# Shaping a minibinder against ribosomal protein bS16

Target, small ribosomal subunit protein bS16: MSVKIRLKRMGAKKKPFYRIVVADSRCPRDGKFIEEIGYYNPLVEEKTVKVDSEKVQQWIKNGAKPTDTVDRLFKNNGVYEAK

Starting design, a 94-residue minibinder: SKERARIERKVAENMAKLAEAKQFLEDYLANQPDSPKGKLVTNLIVAAEALQNDFDELDPDDVEKAESLFASFDVIMARIQRNIAELKEELANQ

Predicted complex (target, then binder):
Amino acid sequence: MSVKIRLKRMGAKKKPFYRIVVADSRCPRDGKFIEEIGYYNPLVEEKTVKVDSEKVQQWIKNGAKPTDTVDRLFKNNGVYEAK
Amino acid sequence: SKERARIERKVAENMAKLAEAKQFLEDYLANQPDSPKGKLVTNLIVAAEALQNDFDELDPDDVEKAESLFASFDVIMARIQRNIAELKEELANQ
Repeated sequence: MSVKIRLKRMGAKKKPFYRIVVADSRCPRDGKFIEEIGYYNPLVEEKTVKVDSEKVQQWIKNGAKPTDTVDRLFKNNGVYEAK
Repeated sequence: SKERARIERKVAENMAKLAEAKQFLEDYLANQPDSPKGKLVTNLIVAAEALQNDFDELDPDDVEKAESLFASFDVIMARIQRNIAELKEELANQ
């Protein structure tokens, strides 16, 4: 069993918006996740990412692995450095 | 089918555009690591990558979903290309 932190696509056709979710990697992308921990709006220039950094750290400590895309997003937005 | 071929061609074109943008940004940030515009483009590239991952999982017969993903990608890529053009202008003026 592999637990991932991944993006779940939402929003309208020309207005992409993402939820940041913790999910079992074997679960279908269209429904089941364990917990929603934040969001990512690529169409704004400020506060693009909002995430509970403490939950991120706890899930990673418990073995969850961010996808490469989420890892880059978190690094670029200082998520790993927040309290 | 002709729709599958068209979709595959569009995906390949989008992959090429994104790869080119990622390469430029990587080179740019190596020399300008604190650039706020560079960080903004990085976030846009993450969105484009997320859309490509959705393409990879797409049912090949779901043309309607493919077109929706293309529309989202086109919006994001247009912003990427505009910001990269601005970064190139800044470099040319240094």

The binder meets the target with its second and third helices. Helix 2 runs from the target's helical residues Thr69, Arg72, Leu73, Asn76 and Asn77 across the strand residues Tyr40 and Tyr18 to the loop residue Arg29. Helix 3 lies against target Arg9 and two loops, one bearing Lys13, Lys14 and Pro16, the other Pro42 and Leu43.

Every structure and outcome here comes from computational prediction, with nothing measured in a laboratory. Each step makes one change to the binder and is compared with the best design so far.

## Along the two contact helices

What does Lys65Glu, a charge reversal on helix 3, do to the design?

It scores above the starting design and is carried forward. The lysine only grazes target Arg9, whereas the glutamate forms a salt bridge with it. Binder Asp54 also gains contact with target Arg9 and a hydrogen bond to Tyr18, while binder Ser72 loses its hydrogen bonds to target Lys13. Placing an opposite charge beside the arginine probably accounts for the gain.

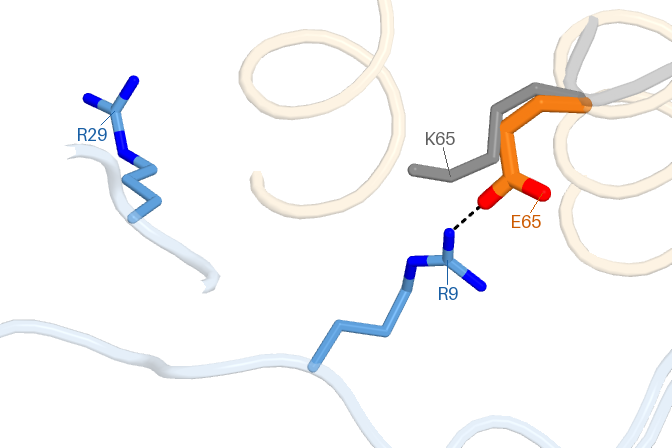
Lys65Glu near target Arg9 and Arg29, with the old side chain in gray, the new one in orange and target residues in blue. Here and below, any dashes link polar atoms that lie close in one sampled model; the text goes by what most predictions agree on, which may be fewer bonds.

How does Thr42Val fare on helix 2?

The score is essentially unchanged, and threonine stays. Both residues rest against target Asn76. Valine has the same branched shape as threonine, with a methyl in place of the hydroxyl, so the hydroxyl appears dispensable.

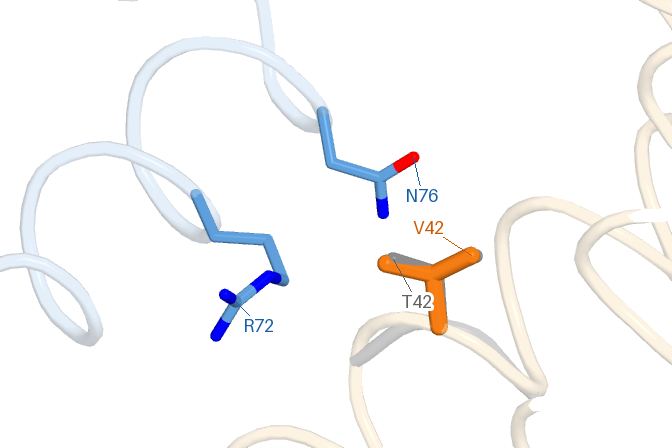
Thr42Val beside target Arg72 and Asn76.

What follows when Ala71Gln lengthens a side chain on helix 3?

Predicted affinity decreases, so the change is dropped. Alanine touches both Lys13 and Lys14 in the target loop. Glutamine keeps only Lys14, although binder Ser68 now reaches Lys13. A long, flexible polar group may sit less snugly against this loop than a methyl does.

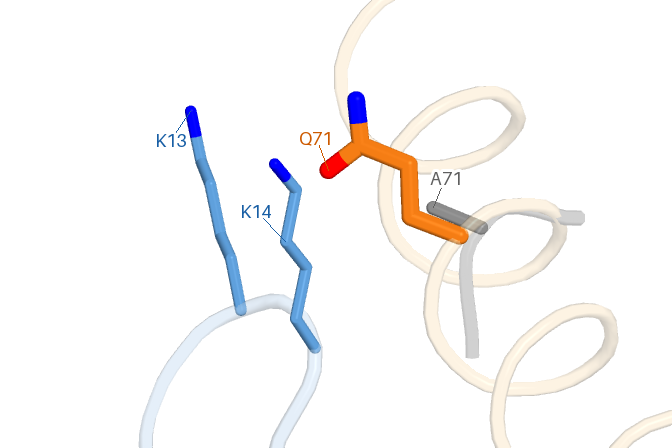
Ala71Gln with target Lys13 and Lys14.

Further along helix 3, what is the effect of Ile76Trp?

The variant underperforms in silico and is set aside. Isoleucine lies against target Pro16 and Pro42. Tryptophan keeps both and adds Arg9, Phe17, Tyr18 and Leu43, while binder Leu40 parts from target Glu45. Touching more residues need not mean a better fit, and the double ring may be too bulky for this space.

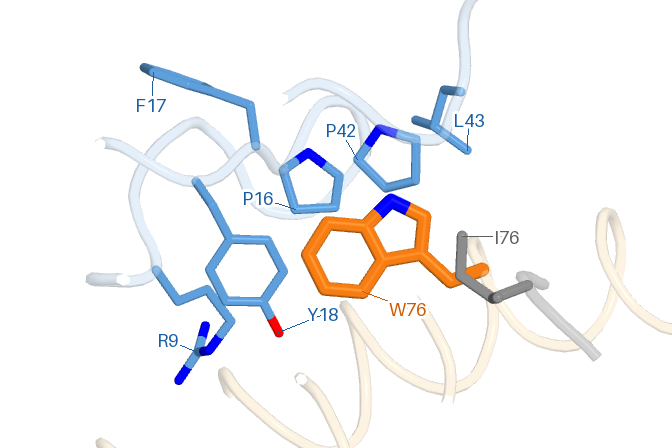
Ile76Trp among target Arg9, Pro16, Phe17, Tyr18, Pro42 and Leu43.

Does Lys39Leu, which removes a charge from helix 2, alter the prediction?

It makes no clear difference, and lysine remains. The hydrogen bond to target Asn76 involves the backbone and survives the swap. Packing against Asn76 goes, as do a few contacts elsewhere, including the hydrogen bond from binder Asn43 to target Asn77. The lysine side chain itself seems to contribute little.

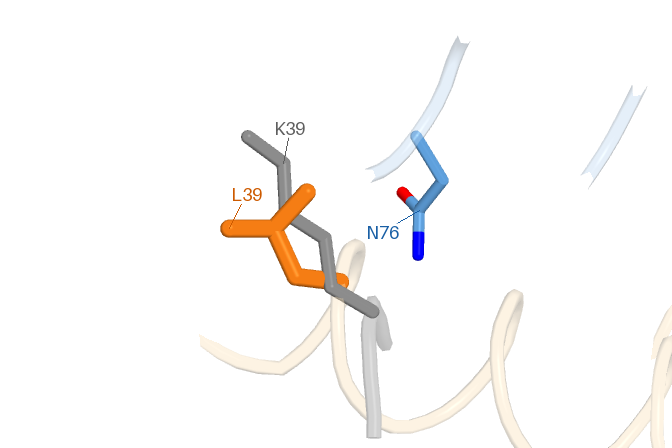
Lys39Leu next to target Asn76.

What happens when Ser72Ile puts a hydrophobic side chain on helix 3?

It scores below the best design so far and is not kept. Serine touches target Pro16 and hydrogen bonds to the backbone of Lys14. Isoleucine keeps Pro16 and reaches Arg9 but cannot make that bond. Either the added bulk or the missing hydroxyl could be responsible, and this step alone cannot separate them.

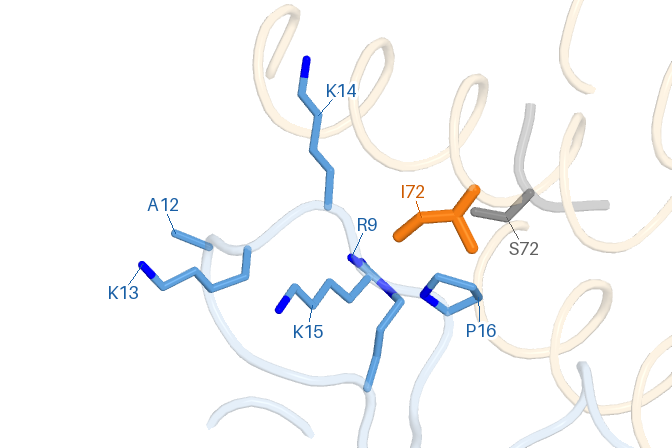
Ser72Ile with target Arg9 and the loop from Ala12 to Pro16.

## Around target Asn76

How does the design respond to an acid on helix 2, Thr42Glu?

Predicted affinity decreases sharply, and the change is discarded. Glutamate still touches target Asn76, but binder Lys39 loses both its backbone hydrogen bond and its packing with that residue. A longer, charged side chain without threonine's branch near the backbone may unsettle this stretch of helix. A new salt bridge from binder Asp54 to target Arg29 does not compensate.

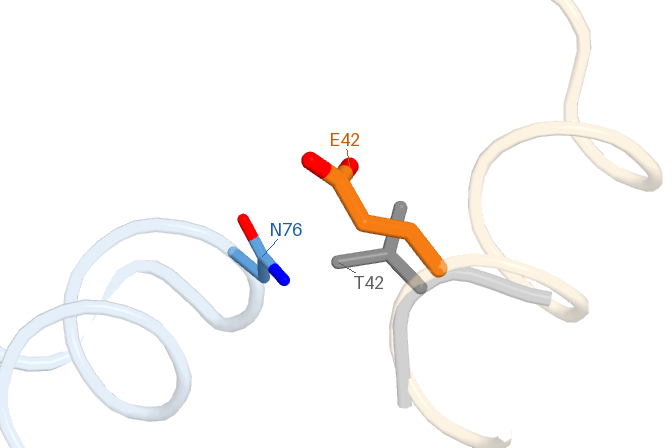
Thr42Glu facing target Asn76.

One residue along, what does Asn43Asp do?

It scores far below the best design so far, so asparagine stays. Asparagine hydrogen bonds to target Asn76 and Asn77, touches Thr48 and has a backbone hydrogen bond with Tyr40. Aspartate keeps these bonds and adds one to Thr48, so its own contacts do not explain the drop. A plausible cause is the cost of enclosing a charge among neutral partners. Elsewhere, binder Val46 loses contact with target Tyr40, and binder Asp54 loses its bond to target Tyr18.

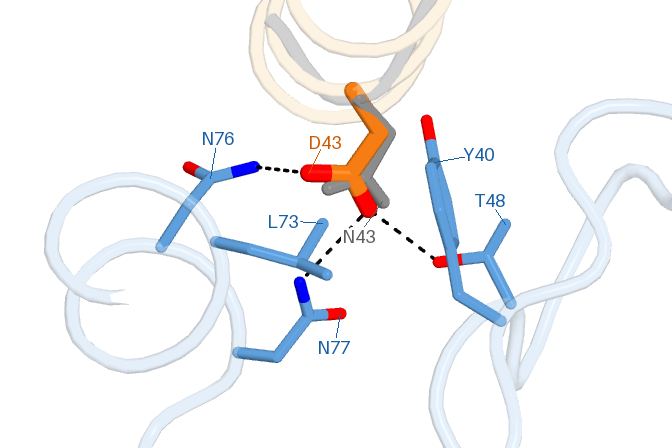
Asn43Asp amid target Tyr40, Thr48, Leu73, Asn76 and Asn77.

## The target's loops and tyrosines

What comes of removing a helix 3 side chain altogether with Ser72Gly?

The score holds about level, and serine is retained. Glycine gives up the contact with target Pro16 and the hydrogen bond to Lys14, forming a bond between its own backbone and that of target Lys13. Since the hydroxyl can go, bulk becomes the likelier explanation for the isoleucine result.

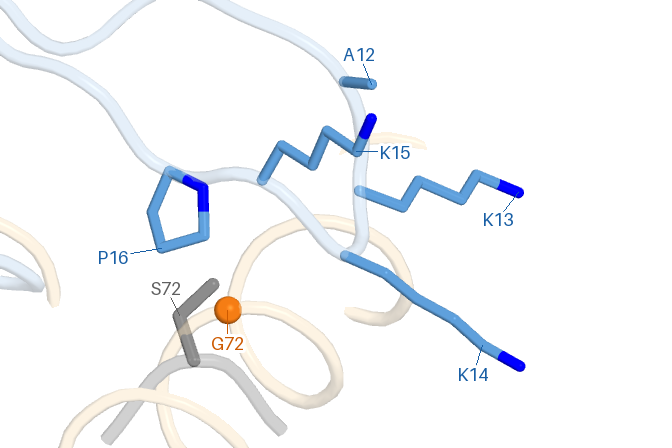
Ser72Gly beside the target loop from Ala12 to Pro16.

In the middle of helix 2, how does Ala47Ile turn out?

It underperforms in silico and is left behind. Alanine nestles against target Tyr40 and Pro42, with a backbone hydrogen bond to Tyr40. Isoleucine touches both and adds Tyr18, but that bond disappears, along with the one from binder Asn43 to target Asn77. The larger group may hold the helix away from the surface.

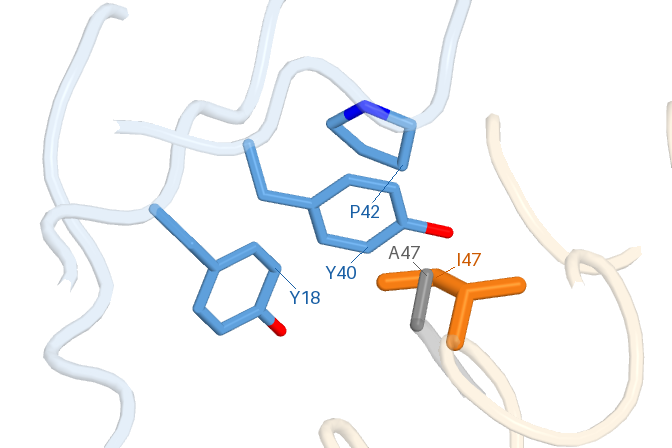
Ala47Ile with target Tyr18, Tyr40 and Pro42.

Does reversing a charge on helix 3 through Arg79Asp matter?

Predicted affinity stays about the same, and the change is not adopted. Arginine rests on target Leu43 and hydrogen bonds to its backbone. Aspartate exchanges both interactions for a salt bridge with target Lys47. The trade may be even, or neither arrangement may contribute much.

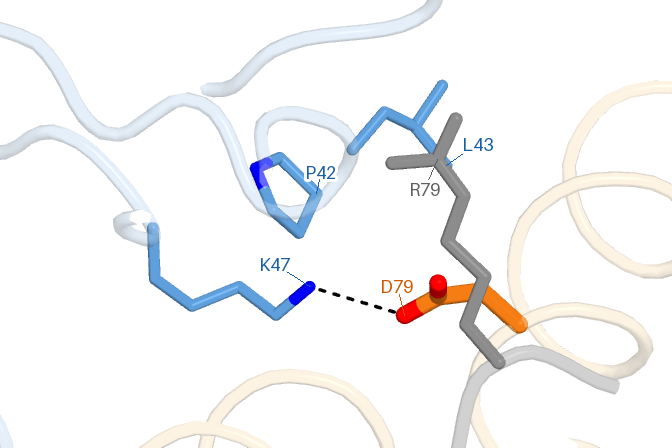
Arg79Asp near target Pro42, Leu43 and Lys47.

What does Ile76Tyr do where helix 3 meets the target's prolines?

It roughly ties with the best design so far, which keeps isoleucine. Tyrosine preserves the contacts with target Pro16 and Pro42, adds Tyr18 and Leu43, and hydrogen bonds to the backbone of Pro16 and Phe17. The space seems to accept a single ring more readily than tryptophan's pair, though the extra contacts bring no net gain.

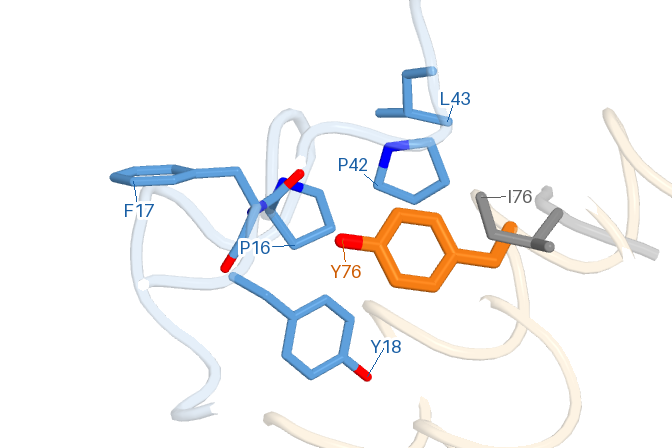
Ile76Tyr among target Pro16, Phe17, Tyr18, Pro42 and Leu43.

## The inward face of helix 2

How much does trimming a methyl group with Thr42Ser matter?

The variant underperforms by a wide margin in silico and is dropped. Serine replaces threonine's packing against target Asn76 with a hydrogen bond, and binder Lys39 loses its hold on Asn76, just as it does with Thr42Glu. Valine is tolerated while serine and glutamate are not, which suggests that this position needs a compact side chain branched at the beta carbon.

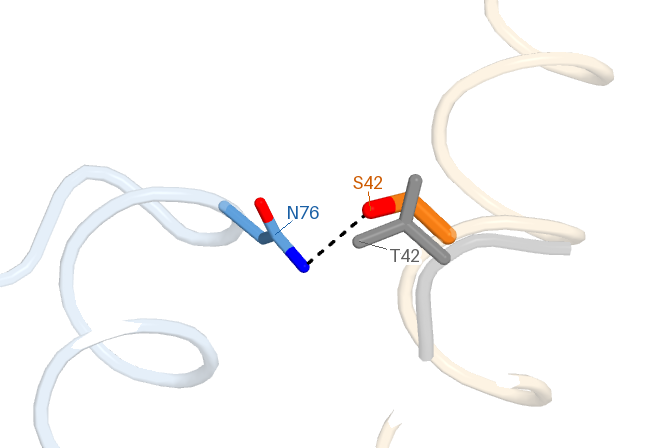
Thr42Ser alongside target Asn76.

What about Ala47Leu, whose side chain branches further out than isoleucine's?

Predicted affinity decreases, and alanine stays. Leucine still contacts target Tyr40 and Pro42 but loses the backbone hydrogen bond to Tyr40. Binder Arg79 also lets go of target Leu43, and binder Leu40 of target Glu45. With two differently branched replacements faring poorly, size looks like the limit.

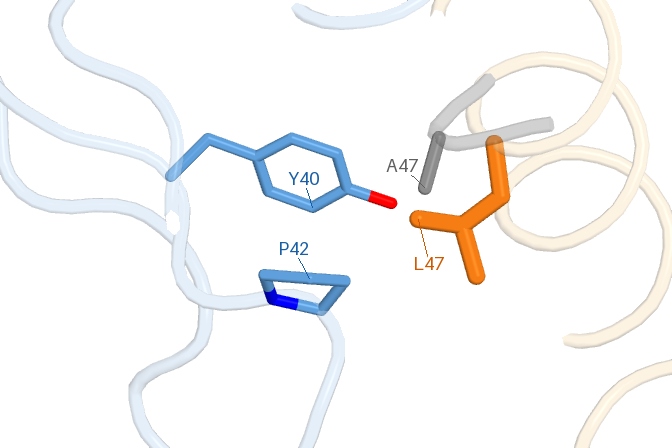
Ala47Leu against target Tyr40 and Pro42.

## The target loop from Pro42 to Glu45

How does an aromatic ring on helix 3, Arg79Tyr, affect the design?

It outperforms the best design so far in silico and is carried forward with Lys65Glu. Tyrosine gives up arginine's hydrogen bond to the backbone of target Leu43 and lies against both Pro42 and Leu43. Binder Ile76 now reaches Leu43 too, and binder Lys22 no longer sits close to the like charge of target Arg72. The ring probably covers this nonpolar patch better than arginine or aspartate can.

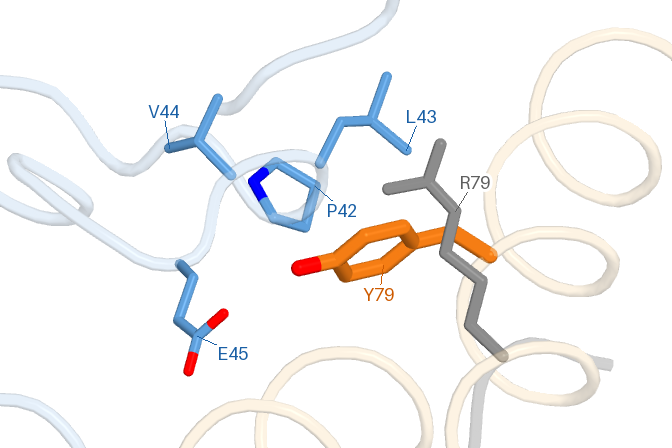
Arg79Tyr with target Pro42, Leu43, Val44 and Glu45.

What results when Leu40Lys adds a positive charge to helix 2?

Predicted affinity decreases steeply, so leucine is kept. Leucine leans on target Glu45, and lysine maintains that contact while adding a salt bridge. Further away, binder Glu49, Asp54 and Ser68 lose their hydrogen bonds to target Thr69, Tyr18 and Arg9, respectively. The local contacts do not account for the loss, but the distant ones hint at a shift in how the binder sits.

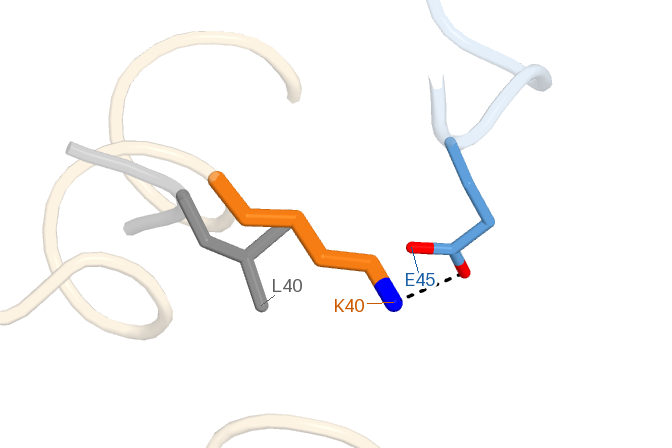
Leu40Lys next to target Glu45.

Does taking the hydroxyl off the helix 3 ring, Tyr79Phe, make a difference?

The two designs score about alike, and tyrosine remains. Phenylalanine keeps target Pro42 and Leu43 and also touches Val44 and Glu45, while binder Glu86 comes near the like charge of Glu45. This supports the view that the ring supplies the benefit at this position.

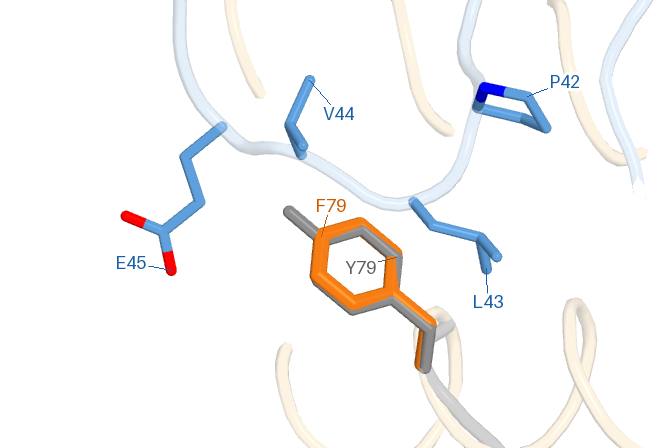
Tyr79Phe beside target Pro42, Leu43, Val44 and Glu45.

## Beside target Thr69 and Arg72

What happens when Glu49Ala removes an acid from helix 2?

Predicted affinity hardly moves, and glutamate stays. Glutamate hydrogen bonds to target Thr69 and forms a salt bridge with Arg72, whereas alanine merely brushes Thr69. Binder Glu26 picks up a salt bridge with Arg72, which may offset the loss.

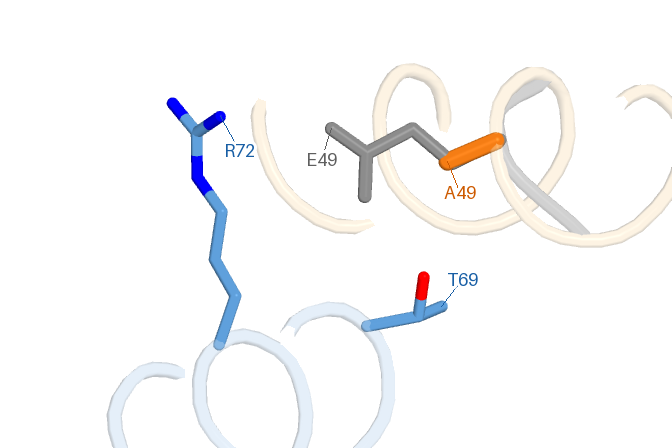
Glu49Ala with target Thr69 and Arg72.

## The whole interface

The best design overall is Lys65Glu + Arg79Tyr. It scores far above the starting design, and its interface is predicted with confidence.

Final sequence: SKERARIERKVAENMAKLAEAKQFLEDYLANQPDSPKGKLVTNLIVAAEALQNDFDELDPDDVEEAESLFASFDVIMAYIQRNIAELKEELANQ

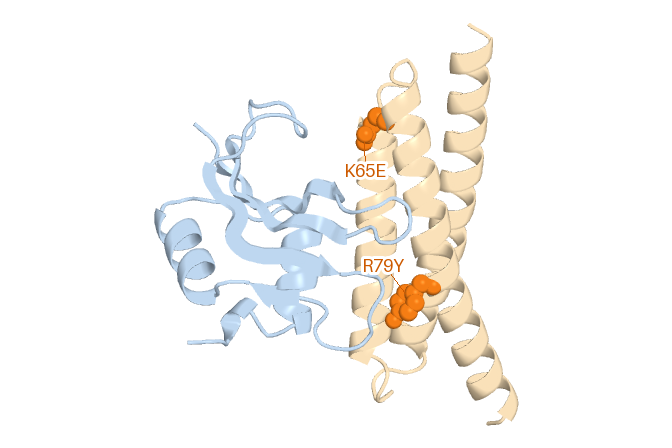
The final complex, with the target in pale blue, the binder in pale orange and the side chains of Lys65Glu + Arg79Tyr as orange spheres.

On helix 3, the predictions favor an acid at binder position 65, which joins Asp54, Ser68, Leu69 and Ser72 around target Arg9. They also favor an aromatic ring, tyrosine or phenylalanine, at position 79 over target Pro42 and Leu43. Binder position 76 accepts isoleucine or tyrosine, while positions facing the lysine-rich loop do best small: alanine at 71, and serine or glycine at 72.

On helix 2, they favor leucine at 40, threonine or valine at 42, neutral asparagine at 43 and alanine at 47, along the surface formed by target Glu45, Asn76, Asn77 and Tyr40. Binder Val46, Ala50, Asn53 and Glu57 also make contacts, though their preferences are untested. Binder Lys39 and Glu49 each tolerate the one replacement tried.

The predictions argue against added bulk at binder positions 47, 71 and 72, and against tryptophan at 76. The heaviest penalties fall on lysine at 40, serine or glutamate at 42 and aspartate at 43, even where these add a salt bridge or hydrogen bond.